Target, a PBP domain-containing protein from Methylogaea oryzae: MPSAATDATPSKNRRIAGFARALVLSGTLFFSATASADADNIAVVARAQEHANPALSRNTLQAIFGMRLRTWPNGSAIKVFVLPDNHPAHIAFCKQVLRVFPHEMRNAWDRLVFSGTGQAPIEVATEEEMRAKIAAMPGAIGYLPNVMTGDAIAVIPIK

Starting design, a 76-residue minibinder: METAEERIEKLGRRGFLLLNKAEAGELSKEEAEEELRAINEEYERLVEEFKDDPEAQEDLAYVKLFAEEVEEVLSQ

Predicted structure:
Amino acid sequence: MPSAATDATPSKNRRIAGFARALVLSGTLFFSATASADADNIAVVARAQEHANPALSRNTLQAIFGMRLRTWPNGSAIKVFVLPDNHPAHIAFCKQVLRVFPHEMRNAWDRLVFSGTGQAPIEVATEEEMRAKIAAMPGAIGYLPNVMTGDAIAVIPIK
Amino acid sequence: METAEERIEKLGRRGFLLLNKAEAGELSKEEAEEELRAINEEYERLVEEFKDDPEAQEDLAYVKLFAEEVEEVLSQ
């Protein structure tokens, strides 16, 4: 007559074990946040404003991200943000939008810094940080893969 | 048939890449001057060809920006 009541201990033991395994699996999935690195559709983004941002040509974007154009037409400073050189979205941005190799952009920036004639863009480590910086900083421009509509971020059309 | 935007983009990219190489010292002065001359010749053709297209003229201004910066580098 082992009590059927002590069979309830199975629920205690098995649920704890099952729960612990689920936590481990969740941790190993680590968000495949890297899956968002499938950067097939890179958008140029800027801080949302009361007026729509006009479309920018690829030449304009080359001048901006090359740190050769430092002010918007209204005179405010351009704040340029980039992801790390080896980030898939950065690579896609350089190749698809700027139509230059990432190392060509790095070389241009390094020379501006070393010569003292300019500055490199501000590097952000992640897409989330890019989004936060673009939303928060006046005059900011950057890029993101797979942009979702947001109150503080606008997509700049490329003409 | 290439559009105005494509032709101007190609010329601007050519100028941007020339600027990078000239600043890097990867070209002789003579090589950079020859490429710059070719860019300026095409620039002048596109300015005239698209003289009635304000968007093309605005975009060509960035080609001019790159060419002027190459001139600055080569004058040093």

The binder lays helices 1 and 3 against a mostly helical site that runs from about S57 to L69 and from R99 to R111 on the target. The site mixes nonpolar patches with several arginines. All structures and binding effects here are computed, and none is measured.

## Candidate 1

The substitutions are K to R at position 21, E to I at 23 and D to N at 59. K21 has no steady contact, E23 salt-bridges target R68, and D59 hydrogen-bonds to target S57 and N59. Predicted binding is far worse than the starting design's. The salt bridge and the bond to target N59 both go, and either loss could matter.

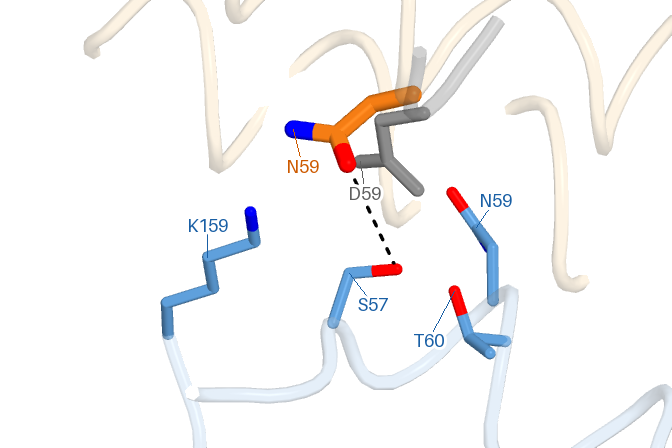
D to N at position 59 near target S57 and N59, with the old side chain gray, the new one orange and the target blue. In every panel, a dashed line is a polar contact in that particular model; the discussion ignores those that don't recur across predictions.

## Candidate 2

A to Y at position 24 replaces a contact with target R111, and E to W at 55 replaces one that grazes target K159. This is likely a poorer binder than the working design, still the starting sequence. The rings reach target N107 and K159 respectively, but these polar partners may offer little reward for bulk.

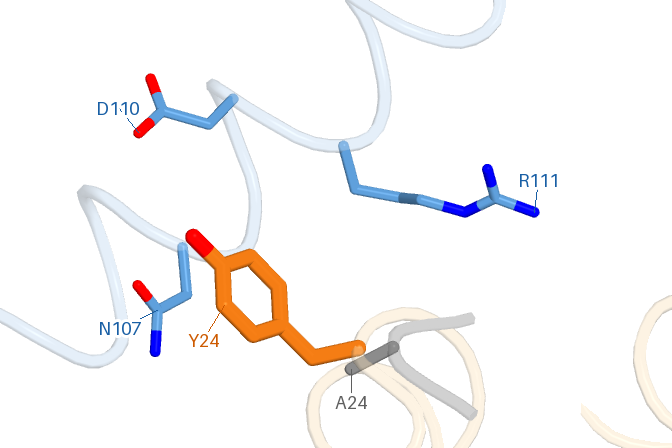
A to Y at position 24, with target N107, D110 and R111.

## Candidate 3

Here we have G to D at position 12, R to K at 13 and E to F at 58. R13 rests on target R99 and V100, while the other two hardly touch the target. The binder ends up binding far worse in the model. It adopts a different pose, with D12 bonded to target S57 and F58 against target P54 and L56. Possibly the original pose has no room for a side chain at 12.

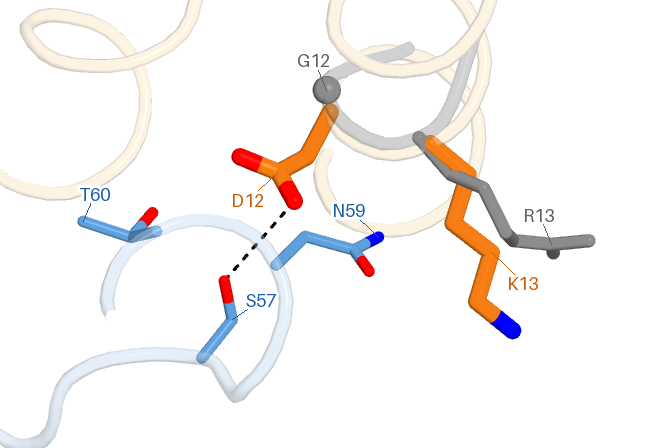
R to K at position 13 and G to D at 12 near target S57, N59 and T60, with the old binder overlaid on the new pose.

## Candidate 4

L to V at position 17 shortens a residue lying on target V100 and E104, and E to A at 23 removes the partner of target R68. Basically, this pushes predicted binding sharply downward. V17 scarcely reaches its neighbors, and binder L19 also loses target R68, so the interface probably suffers in two places.

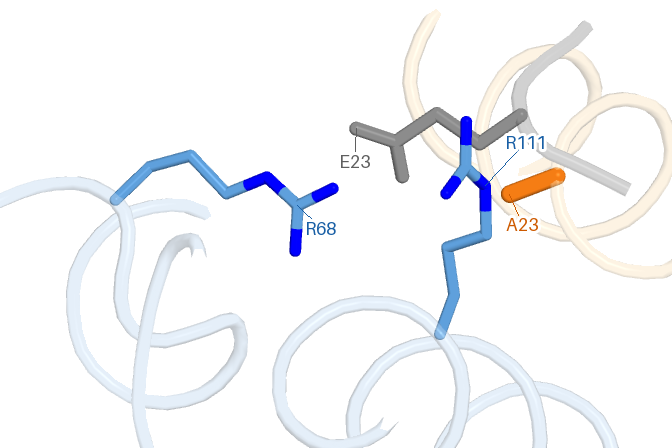
E to A at position 23, with target R68 and R111.

## Candidate 5

This combines L to M at position 17, N to Q at 20 and D to S at 59. L17 contacts target V100 and E104, N20 only skims the surface, and D59 bonds to target S57 and N59. If tested, it is expected to come out far behind the working design. No reliable binding pose emerges, so contacts cannot identify the cause.

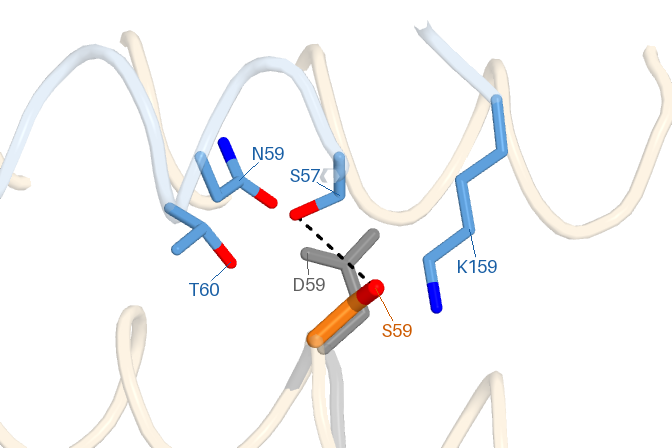
D to S at position 59, with target S57, N59 and T60.

## Candidate 6

Y to F at position 62 and F to L at 66 alter two rings on helix 3. Y62 covers target N59, T60, A63 and L69, and F66 covers target Q62 and A63. The variant is a much weaker predicted binder. Its placement is uncertain, though losing the broad ring at 66 is a plausible cause.

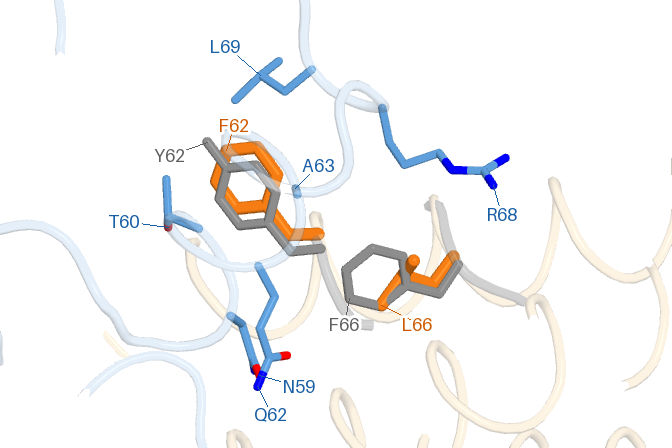
Y to F at position 62 and F to L at 66, overlaid on the earlier pose near target Q62, A63 and L69.

## Candidate 7

The substitutions are L to V at position 19, E to Y at 58 and D to N at 59. L19 leans on target R68, E58 grazes target K159, and D59 bonds to target S57 and N59. Computed binding is far worse than the working design's, with no dependable pose. Asparagine at 59 now appears in two poor candidates, though never alone.

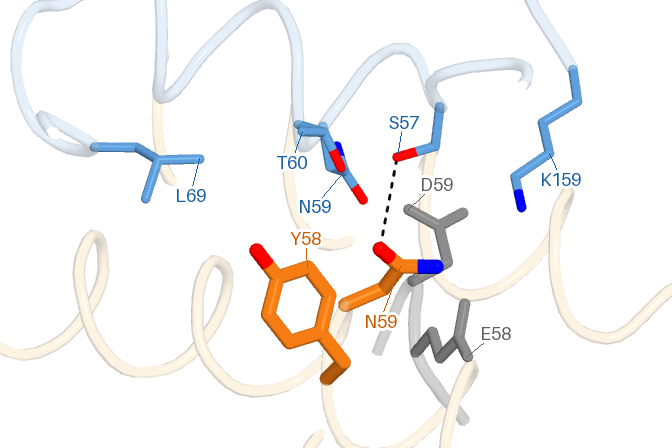
D to N at position 59 and E to Y at 58, with target S57, N59 and K159.

## Candidate 8

Take K to E at position 10, N to L at 20 and Y to F at 62. K10 has no steady partner, N20 skims target R68, E104 and A108, and Y62 covers the patch around target A63. This is likely a better binder, and it becomes the working design.

E10 salt-bridges target R99, L20 packs against target E104, and F62 keeps the tyrosine's contacts, although binder D59 loses its hydrogen bonds. Better charge matching and added nonpolar contact could both contribute. The tolerance of F62 also points toward leucine at 66 as the trouble in candidate 6.

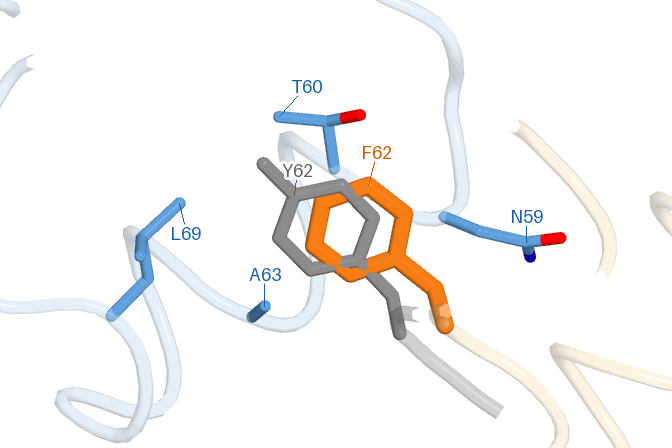
Y to F at position 62, with target N59, T60, A63 and L69.

## Candidate 9

Next come R to T at position 13, E to D at 23 and D to Y at 59. R13 sits by the like-charged target R99, E23 pairs with target R68, and D59 now pairs with target K159. The binder is predicted to bind about as well as before, so the working design stays. T13 hydrogen-bonds to target Q62, D23 keeps the salt bridge, and Y59 rests on target S57. Relief of repulsion may offset lost charge pairs, including binder E9 with target R99.

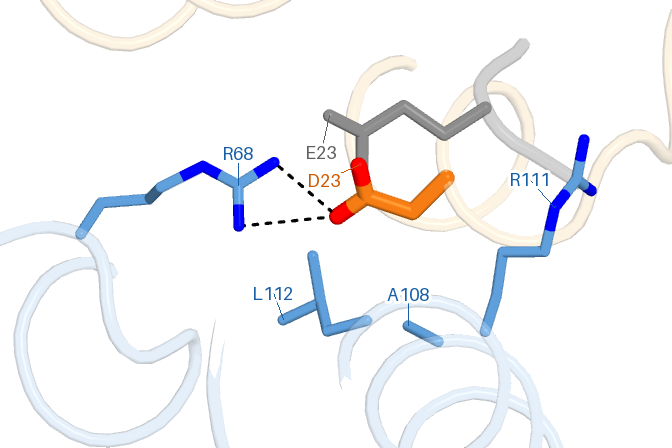
E to D at position 23, with target R68, A108 and R111.

## Candidate 10

L to F at positions 17 and 19 enlarges the residues touching target E104 and R68, respectively. Modelled binding drops steeply. Both rings keep those partners, but binder F16 loses target G66 and binder E9 loses its backbone bond to target N59. The extra bulk may keep helix 1 from seating closely.

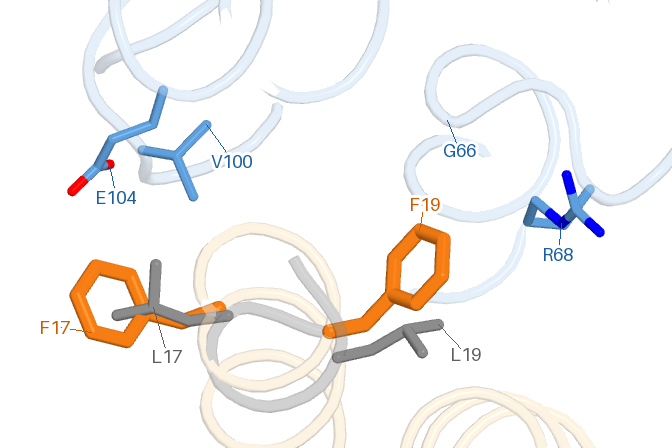
L to F at positions 17 and 19, with target R68, V100 and E104.

## Candidate 11

This pairs G to M at position 12, barely in reach of target N59 and Q62, with K to F at 21, barely in reach of target E104. It should fall far behind the working design, according to the prediction. No convincing pose forms. As in candidate 3, crowding at 12 is a possible reason.

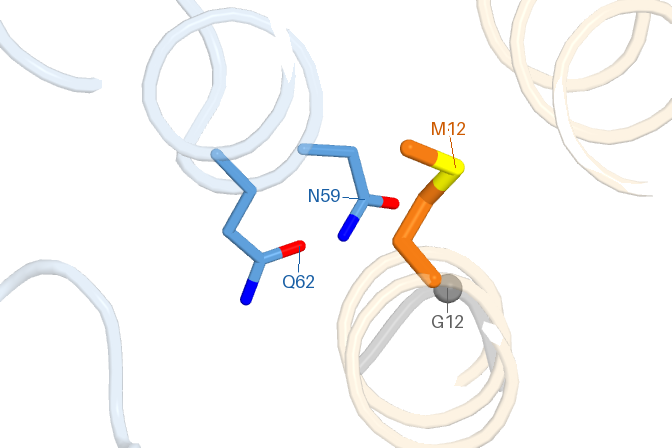
G to M at position 12, overlaid on the earlier pose beside target N59 and Q62.

## Candidate 12

The substitutions are F to A at position 16, A to P at 24 and E to D at 69. F16 spans target Q62, G66, V100 and M105, A24 has no steady contact, and E69 salt-bridges target R68. The variant is computed to be a far weaker binder, and its pose is unresolved. Removing a central ring and putting proline into a helix could each explain that.

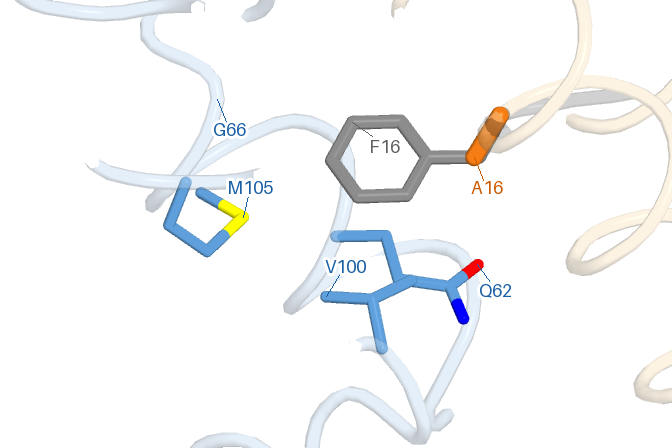
F to A at position 16, overlaid on the earlier pose with target Q62, G66, V100 and M105.

## Candidate 13

L to M at position 17 changes a contact with target E104, and E to F at 26 changes a loop residue that brushes target N107. Predicted binding is worse than the working design's. M17 adds target V100, F26 gains nothing, and binder E10 loses target R99. Several hydrogen bonds return, though, so the contacts give no clear explanation.

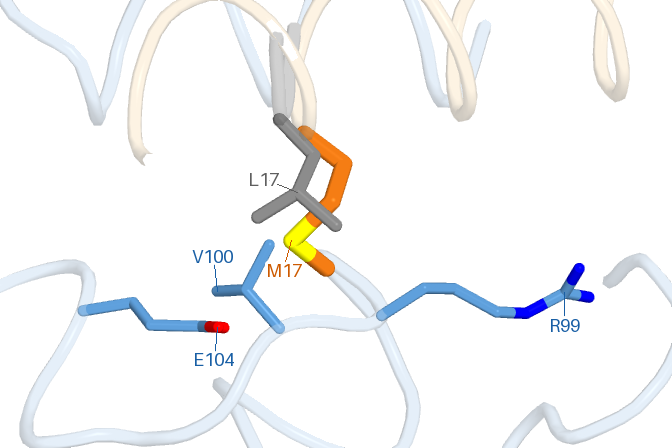
L to M at position 17, with target R99, V100 and E104.

## Candidate 14

This takes K to R at position 21 and E to I at 23. K21 grazes target E104, while E23 salt-bridges target R68 and touches target R111. It is likely a better binder and becomes the working design.

R21 salt-bridges target E104, I23 packs against target A108, R111 and L112, and binder L20 extends onto target M105 and A108. This nonpolar cluster and the new charge pair plausibly outweigh the lost bridge. Candidate 1 had both substitutions, so its result may reflect asparagine at 59 or the absence of candidate 8's changes.

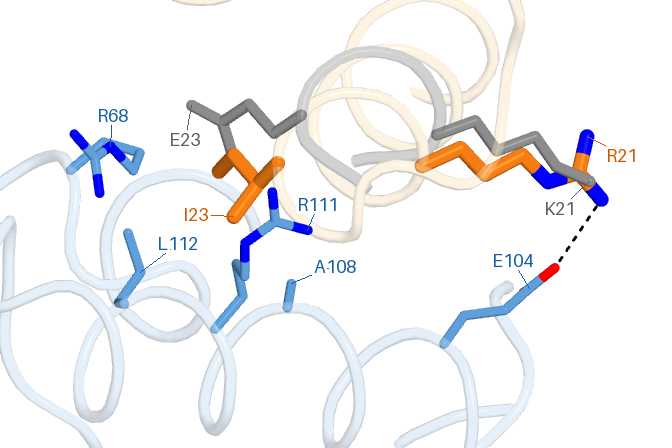
E to I at position 23 and K to R at 21, with target E104, A108, R111 and L112.

## Candidate 15

Here we have L to Y at position 65, F to Y at 66 and E to A at 69. L65 grazes target A63 and R68, F66 covers target Q62 and A63, and E69 pairs with target R68. The binder ends up far worse in predicted binding. Both tyrosines hydrogen-bond to the target backbone, but that may not repay losing the remaining salt bridge to target R68 and the packing on target Q62.

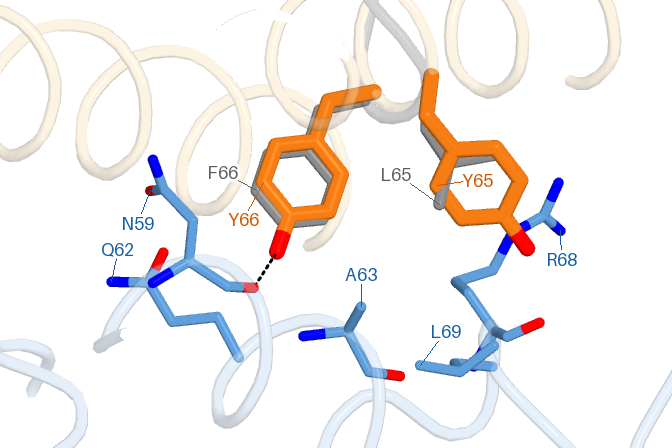
F to Y at position 66 and L to Y at 65, with target N59, A63 and R68.

## Candidate 16

E to Q at position 9 replaces the salt-bridge partner of target R58, and R to E at 13 reverses the charge beside target R99. This pushes predicted binding downward. Q9 bonds to the backbone of target R58 and E13 pairs with target R99, but the pose shifts. Binder F16 loses target G66 and binder L17 loses target E104, which probably costs more than the new pair gains.

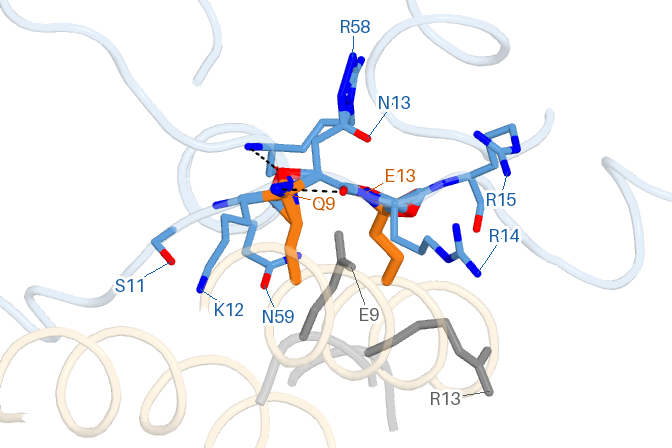
E to Q at position 9 and R to E at 13, with target R58 and N59.

## What this target wants

The best design is candidate 14, which carries five substitutions and has a confidently modelled interface and far better predicted binding than the start: METAEERIEELGRRGFLLLLRAIAGELSKEEAEEELRAINEEYERLVEEFKDDPEAQEDLAFVKLFAEEVEEVLSQ

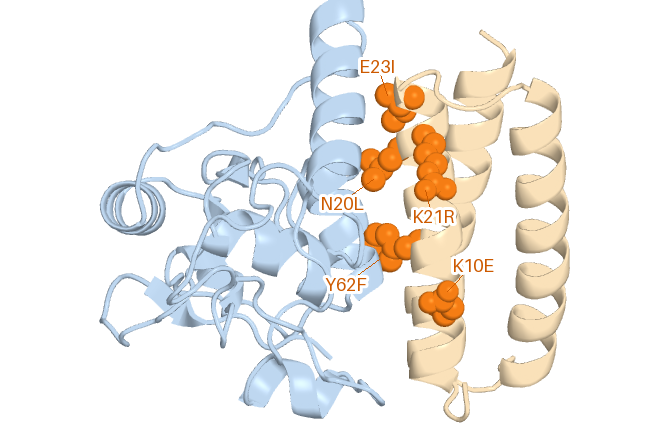
The whole final complex, with the target pale blue, the binder pale orange and side chains that differ from the start as orange spheres.

The predictions favor a nonpolar stripe on helix 1, with F16, L17, L20 and I23 covering the target from G66 and V100 across to L112, and L19 against target R68. On helix 3, they favor phenylalanines at 62 and 66 around target A63. The best design surrounds this core with matched charges: binder E9 with target R58, binder R21 with target E104, and binder E69 with target R68. Binder D59 hydrogen-bonds to target S57 and N59, although a candidate with tyrosine there holds level.

The predictions disfavor side chains at 12, resizing the leucines at 17 and 19, replacing F16 or F66, and adding aromatics at the rim. Because every candidate changes several residues, these single-position preferences remain inferences.